# Mutating a minibinder against a bacterial DUF3024 protein

The target is a bacterial DUF3024 domain-containing protein.

Target sequence: MPLPPLVKQLAEKKLTAYCQGKIPSHLQNEIRLNFKFRGNTVTLLESRPAFDMPDTWVDIPVAQFRYDPDAKLWSLFWADRNSRWHPDMEIDPVKDFDRLLQEVERDPTGIYWG

Starting binder: EEVLNFREARELLKEVRERVDDELTKYRINFAMRQIVRYALSNGDEDESIARVRREGNTFYFYFPPLGLYLEAEVQ

Predicted starting complex, target first:
């Protein structure tokens, strides 16, 4: 089920700005941030060259934002080593997407950035 | 080689990160710390041995067998 257009547009704007500002420009050949929408979710990804194939980039999940269109709330998730998603227990679902992005940046437990 | 649990590995990585000049190496240390946290939250056993580390001169060598990771860090 796709995101409502205005909800998607706002999240896309916030994530574009965040990704552009997070990684220093001189490291862009080694580490990049991007995001992908799928259904009612958007996933923040860290891309880096594969260890044994430097021309191939791999995406590693940082965070996932899930929208509940009935409640009109966003929820924040992190991925374990088996690519299973878990809710972030430090923040409840919220209306304002930017509150979750601020929580990812705050990263009190180190699950997003280390 | 020393064998470290989750807490010891994170503490040493933080100390090494402060002594590393290379910014890419700092990001690699951050990645390792992130994977340690995610592993601990998934497994629940914080006393588990997570890393083997040795030092040769100014270079630390970290092996994280449960994570499938390896990291070299040259300190100043």
């Amino acid at each position: 089920m796709p995101l409502p257009p205005l909800v998607k547009q706002l999240a896309e704007k916030k994530l574009t700005a965040y990704c552009q500002g997070k990684i220093p420009s001189h490291l862009q050949n080694e580490i990049r941030l991007n995001f992908k929408f799928r259904g009612n979710t958007v996933t923040l990804l860290e891309s880096r060259p594969a260890f044994d194939m430097p021309d191939t980039w791999v995406d590693i999940p940082v965070a996932q934002f899930r929208y509940d269109p009935d409640a009109k709330l966003w929820s924040l998730f992190w991925a374990d080593r088996n690519s299973r998603w878990h809710p972030d227990m430090e923040i409840d679902p919220v209306k304002d997407f930017d509150r979750l992005l601020q929580e990812v940046e705050r990263d009190p437990t180190g699950i997003y950035w280390g | 080689e020393e064998v470290l649990n989750f807490r010891e590995a994170r503490e040493l990585l933080k100390e090494v990160r402060e002594r590393v000049d290379d910014e890419l190496t700092k990001y690699r240390i951050n990645f390792a710390m992130r994977q340690i946290v995610r592993y601990a939250l998934s497994n629940g056993d914080e006393d588990e041995s997570i890393a083997r580390v040795r030092r040769e001169g100014n270079t630390f060598y970290f092996y994280f067998p449960p994570l499938g990771l390896y990291l070299e860090a040259e300190v100043q």

Nothing here is measured in the laboratory: all structures and effects on binding are computed predictions.

## Mutant 1

What does E23H/F31Y, in the binder's second helix, do to the starting design?

It is predicted to bind far worse. His23 keeps Glu23's hydrogen bond to target His26 but loses target Leu27. Tyr31 retains Phe31's contact with target Ile60 but not target Arg48, and binder Leu24 slips off target Ile31. Thinner packing may explain the loss, though neither mutation is isolated.

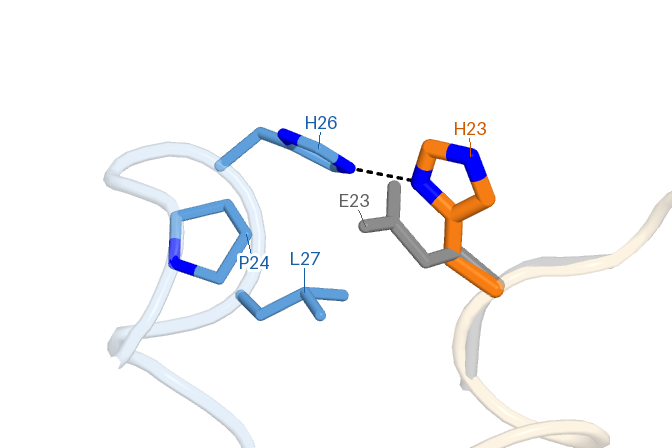
E23H is shown near target Pro24, His26 and Leu27, with the old side chain gray, the new one orange and target residues blue. In every panel, a dashed line is a polar contact in that particular model; a bond that most other predictions lack is treated as absent in the text.

## Mutant 2

How does L24I/L67I compare with the current lead, still the starting design?

The pair is predicted to be neutral and is not kept. In helix 2, Ile24 trades target Ile31 for Leu27, one hydrophobic partner for another. The backbone of binder loop residue Ile67 gains a hydrogen bond to target Arg81, while binder Tyr39 loses that arginine. Such exchanges plausibly cancel.

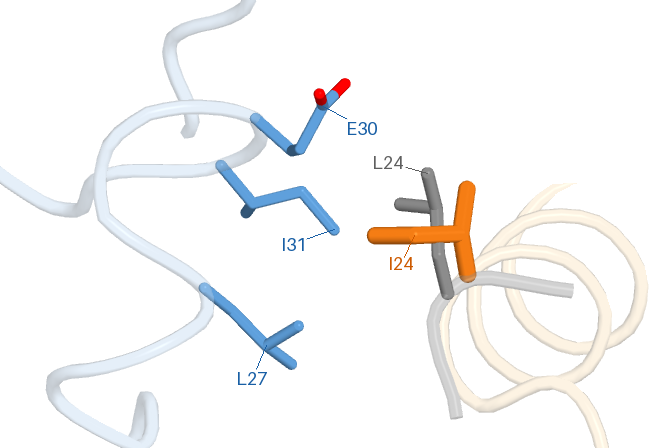
L24I is shown with target Leu27, Glu30 and Ile31.

## Mutant 3

What follows when L24Q/F31Y makes helix 2 more polar?

Affinity is expected to fall sharply. Gln24 hydrogen-bonds to target Glu30 but gives up leucine's contact with target Ile31. Tyr31 again loses target Arg48, which now lies near binder Arg28. Lost hydrophobic contact and repulsion between the arginines may outweigh the new bond.

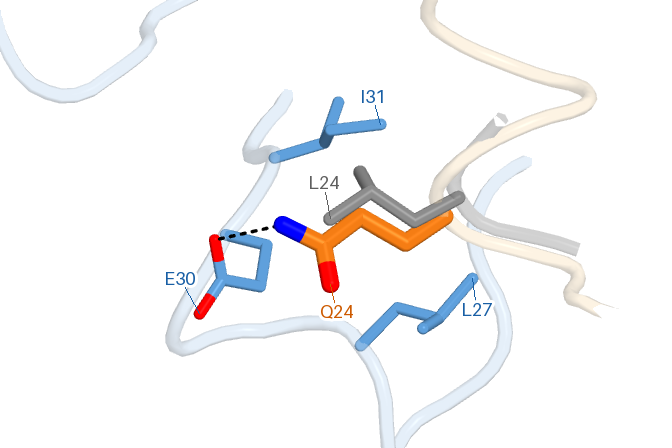
L24Q is shown with target Leu27, Glu30 and Ile31.

## Mutant 4

How does S42W, late in helix 2, fare?

It underperforms in silico. Ser42 only grazes target Trp78 and Asp80, whereas Trp42 rests against target His86. The new contact brings no net benefit, suggesting that a bulky ring fits poorly here.

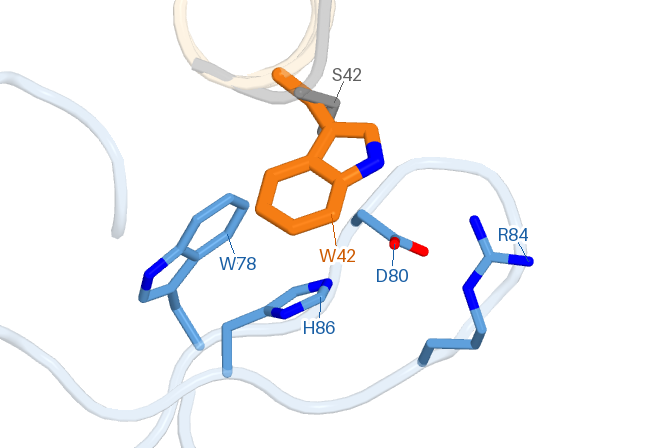
S42W appears beside target Trp78, Asp80, Arg84 and His86.

## Mutant 5

What is the effect of V37R/R38F, at adjacent positions in helix 2?

The pair is predicted to be strongly deleterious. In the current lead, Val37 sits against target Gly110 and Ile111, while Arg38 hydrogen-bonds to the target backbone at Pro61, Val62, Ala79 and Ile111. The mutant cannot be placed reliably, so its contacts are unknown. Phenylalanine cannot form those bonds, however, and arginine may crowd valine's spot.

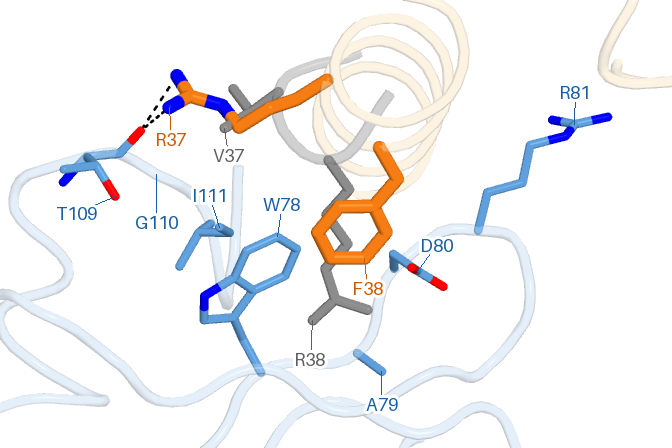
R38F and V37R are shown near target Trp78, Ala79, Gly110 and Ile111.

## Mutant 6

Does R28Q/F31L, in the middle of helix 2, make a difference?

It is predicted to bind about as well as the current lead, which stays. Leu31 preserves phenylalanine's packing against target Arg48 and Ile60, so an aromatic ring seems unnecessary. Binder Arg28 has no stable target partner, and Gln28 merely brushes target Arg48.

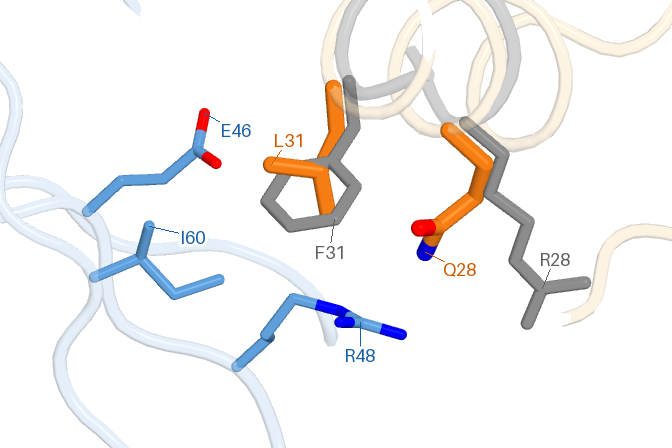
F31L and R28Q appear with target Glu46, Arg48 and Ile60.

## Mutant 7

What comes of N30S/L41M, both in helix 2?

The pair is expected to enhance affinity, and this mutant becomes the current lead. Met41 keeps leucine's contact with target Trp78 and also reaches target Ile111, perhaps through its greater flexibility. Ser30, like the larger asparagine, only skims target Trp113 and Gly114. Either mutation could supply the gain.

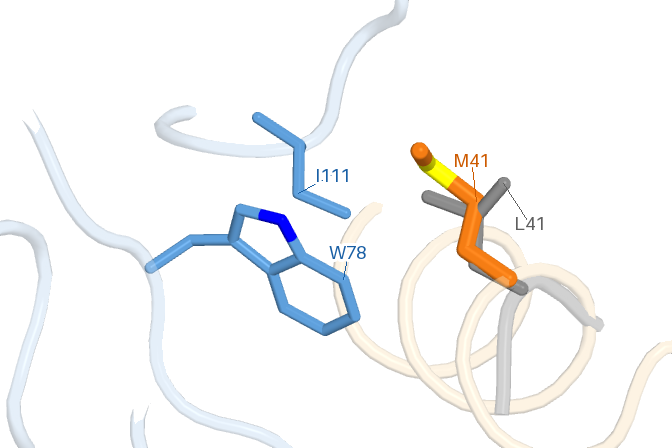
L41M is shown with target Trp78 and Ile111.

## Mutant 8

What if S30V now replaces the new serine?

The mutant is predicted to bind much worse. Val30 presses against target Trp113, which serine touches only lightly. Its branched side chain may crowd that ring or strain the binder's helix, so closer contact need not mean a better fit.

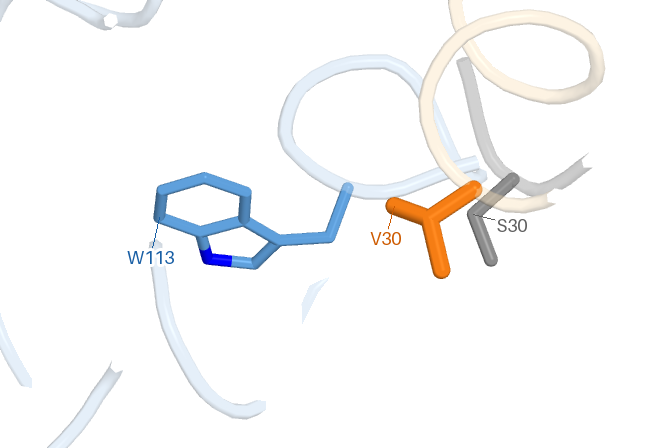
S30V appears beside target Trp113.

## Mutant 9

How does the current lead respond to E23S/R38F in helix 2?

The mutant underperforms severely in silico, and its position on the target is too uncertain to assign contacts. Serine may be too short to reproduce Glu23's hydrogen bond to target His26. The likelier cause is losing Arg38's bonds to the target backbone, since mutant 5 shares R38F and behaves similarly.

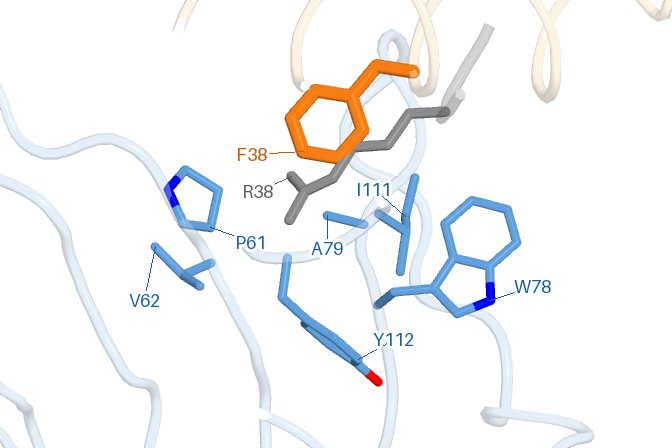
R38F is shown among target Pro61, Val62, Trp78, Ala79, Ile111 and Tyr112.

## Mutant 10

What does A40V, also in helix 2, do?

It is predicted to be beneficial and joins the current lead. Neither Ala40 nor Val40 steadily touches the target, so the effect is presumably indirect, perhaps through the binder's own packing. Binder Tyr27 leaves target Ile23, Pro24 and Leu27 to pack against and hydrogen-bond with target Glu46. Binder Arg10 gains a hydrogen bond to the backbone of target Thr109.

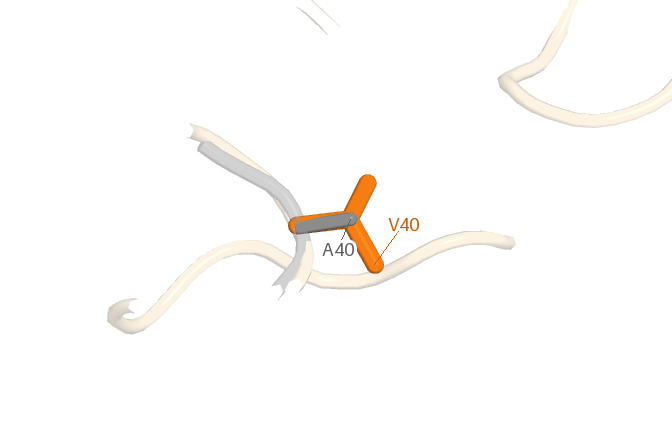
A40V is shown with no target residue close enough to draw.

## Mutant 11

What happens when L24Y/S42Y adds two tyrosines to helix 2?

The change is expected to reduce affinity greatly. Tyr24 keeps leucine's partners, target Glu30 and Ile31. Tyr42 retains target Asp80, exchanges target Trp78 for His86 and hydrogen-bonds to target Arg84. These contacts do not explain the drop, though it echoes the trouble with bulk in S42W.

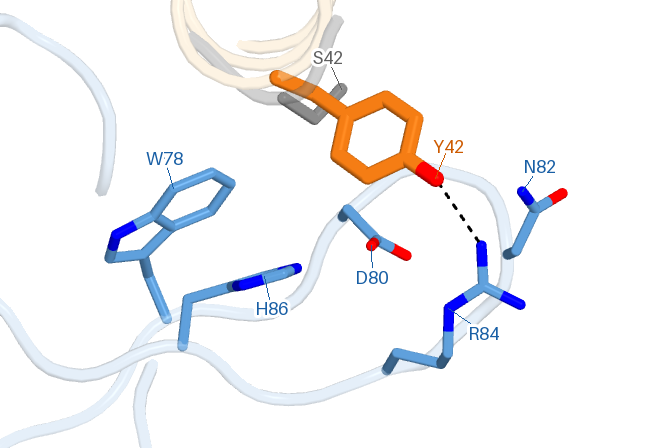
S42Y appears with target Trp78, Asp80, Asn82, Arg84 and His86.

## Mutant 12

How does R10Q/L24I, spanning helices 1 and 2, compare?

It performs about equally in silico and is set aside. Gln10 loses arginine's bond to the backbone of target Thr109, which therefore looks dispensable. Ile24 again swaps target Ile31 for Leu27 while staying against target Glu30.

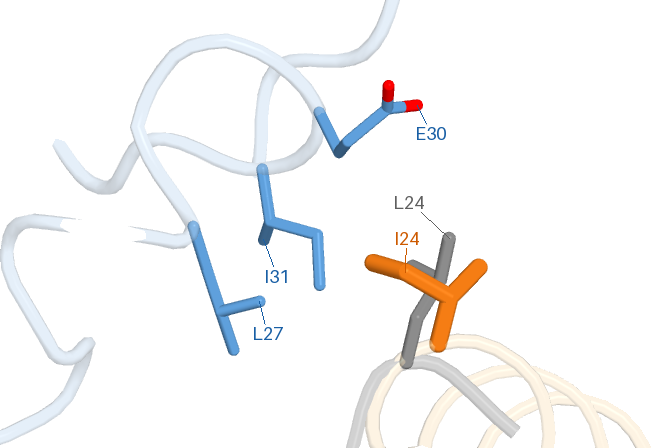
L24I is shown beside target Leu27, Glu30 and Ile31.

## Mutant 13

What results when M33I/M41A replaces both methionines in helix 2?

This mutant outperforms the current lead in silico and takes its place. Ile33 lies against target Gly114, as methionine does. Ala41 keeps target Trp78 but loses target Ile111, and binder Arg10 releases target Thr109. The contacts leave the gain unexplained, but a long side chain at binder position 41 appears unnecessary.

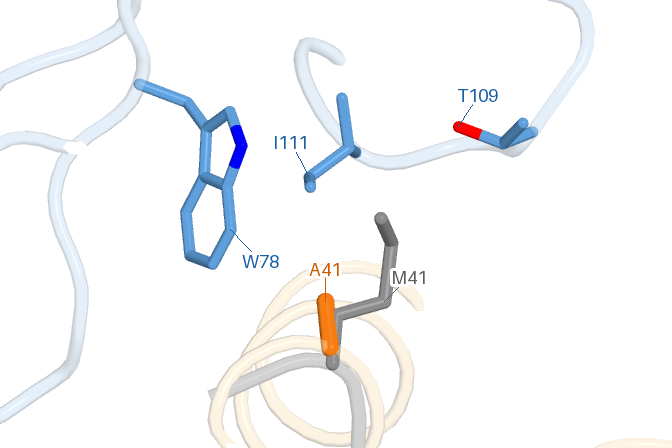
M41A appears with target Trp78, Thr109 and Ile111.

## Mutant 14

Does L24F/S42A, at opposite ends of helix 2, alter binding?

It is predicted to be neutral and is not carried forward. Phe24 meets target Glu30 and Ile31 just as leucine does. Ala42, like serine, makes only glancing contacts. Binder Pro66 loses its backbone hydrogen bond to target Arg81 without evident net cost.

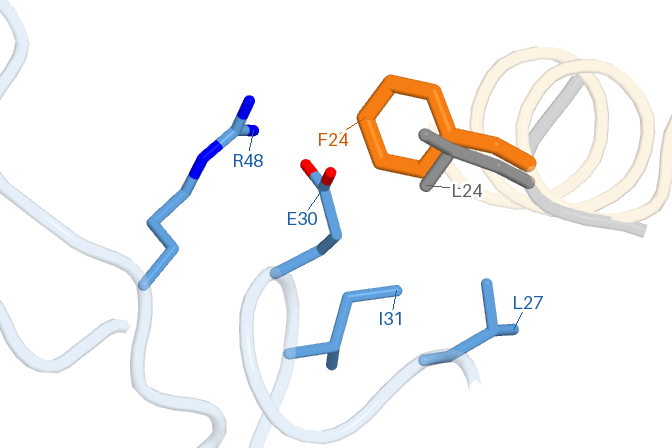
L24F is shown with target Leu27, Glu30, Ile31 and Arg48.

## Mutant 15

Where does R17Y/S30Q leave the design?

The mutant is predicted to bind worse. In helix 1, Tyr17 loses arginine's faint contact with target Gly114. Gln30 still skims target Trp113 and Gly114, but binder Arg38 comes away from target Trp78. A larger residue at binder position 30 may disturb the helix's seating, although R17Y could also contribute.

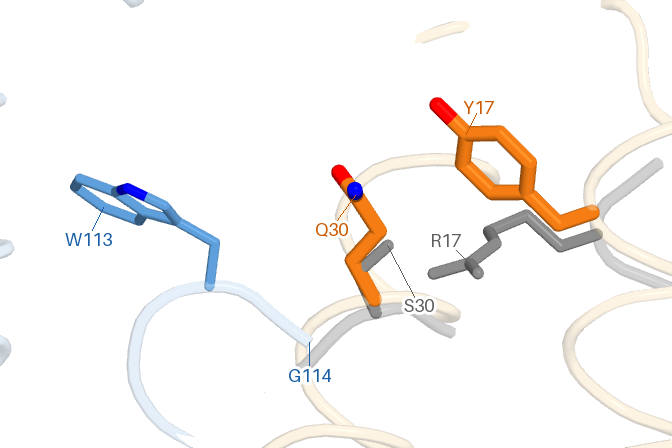
S30Q and R17Y appear with target Trp113 and Gly114.

## Mutant 16

What about F60Y, in the binder's third strand?

Affinity is expected to stay about the same, and the current lead is retained. Neither ring makes lasting contact with the target, so the added hydroxyl has no obvious partner there.

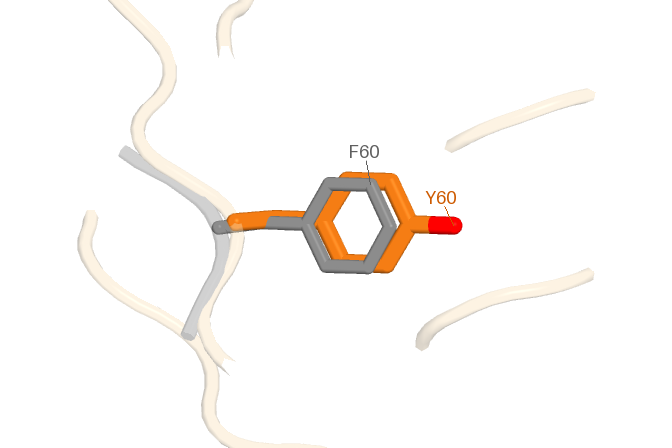
F60Y is shown with no target residue within drawing range.

## Mutant 17

How does R17P/R28V, in helices 1 and 2, turn out?

It is predicted to be highly deleterious. The light contacts of binder Arg17 with target Gly114 and binder Arg28 with target Glu30 vanish, while binder Glu23 gains target Leu27. These shifts seem too small to explain the result. Damage to the fold is plausible, since proline disrupts helices and valine favors them less than arginine does.

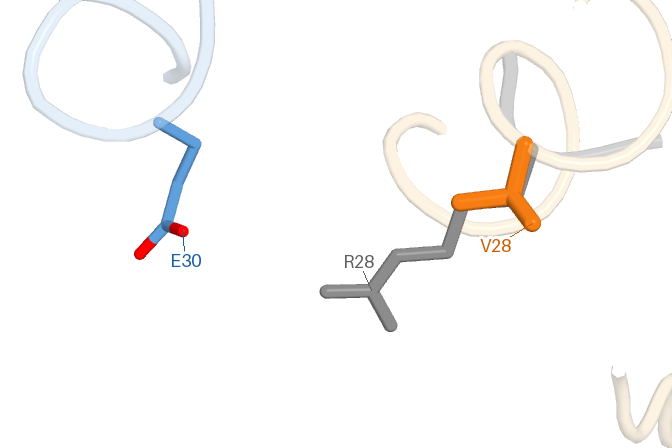
R28V appears beside target Glu30.

## Mutant 18

What happens when Y27R/F31I removes two rings from helix 2?

The mutant roughly matches the current lead in silico and is not adopted. Arg27 keeps target Ile31 but loses tyrosine's packing and hydrogen bond with target Glu46. Binder Ile31 leans on target Arg48 instead of target Ile60. This region seems to accept alternative packing.

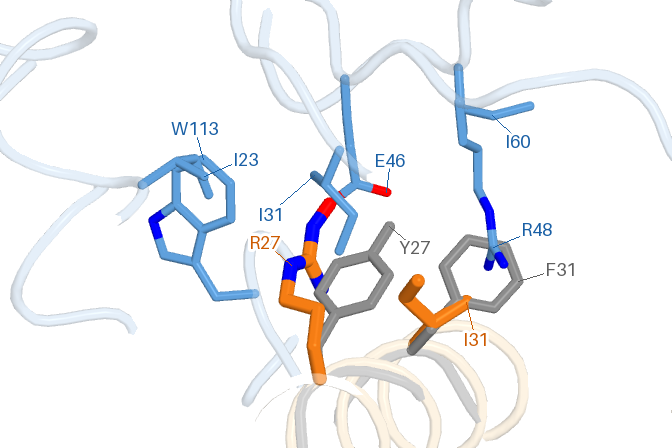
Y27R and F31I are shown with target Ile23, Ile31, Glu46, Arg48, Ile60 and Trp113.

## What this target wants from a binder

The best design is mutant 13, which carries N30S/M33I/A40V/L41A relative to the start. It is predicted to bind far better than the starting design, with a confidently modelled interface.

Final binder: EEVLNFREARELLKEVRERVDDELTKYRISFAIRQIVRYVASNGDEDESIARVRREGNTFYFYFPPLGLYLEAEVQ

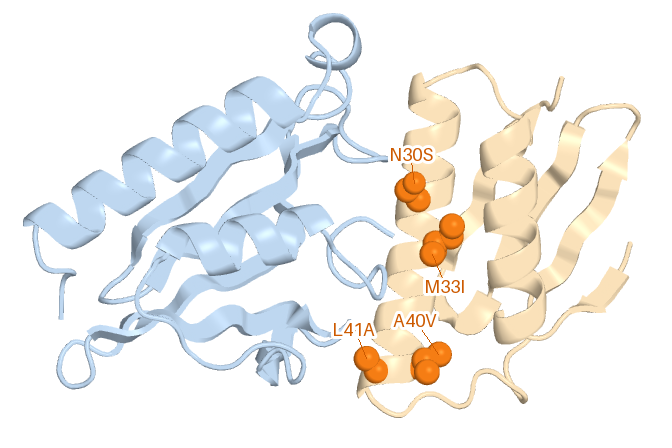
The final complex shows the target in pale blue and the binder in pale orange, with side chains that differ from the start as orange spheres.

The predictions favor an interface carried by binder helix 2. Arg38 hydrogen-bonds to the target backbone, and its neighbor Val37 covers target Gly110 and Ile111. Binder Arg34 forms a salt bridge with target Glu46 and lies along target Ile111, Tyr112 and Trp113, although no mutant tests it.

Around this center, the predictions favor nonpolar side chains at binder positions 24 and 31, where leucine, isoleucine and phenylalanine all appear acceptable. They favor small residues at 30 and 42, with serine suiting both, and valine at 40, away from direct contact. Ile33 and Ala41 are supported as a pair.

The predictions argue against valine at binder position 30 and tryptophan at 42. Evidence from paired mutations also discourages replacing Arg38, or introducing proline at 17, glutamine at 24 or 30, or tyrosine at 24, 31 or 42.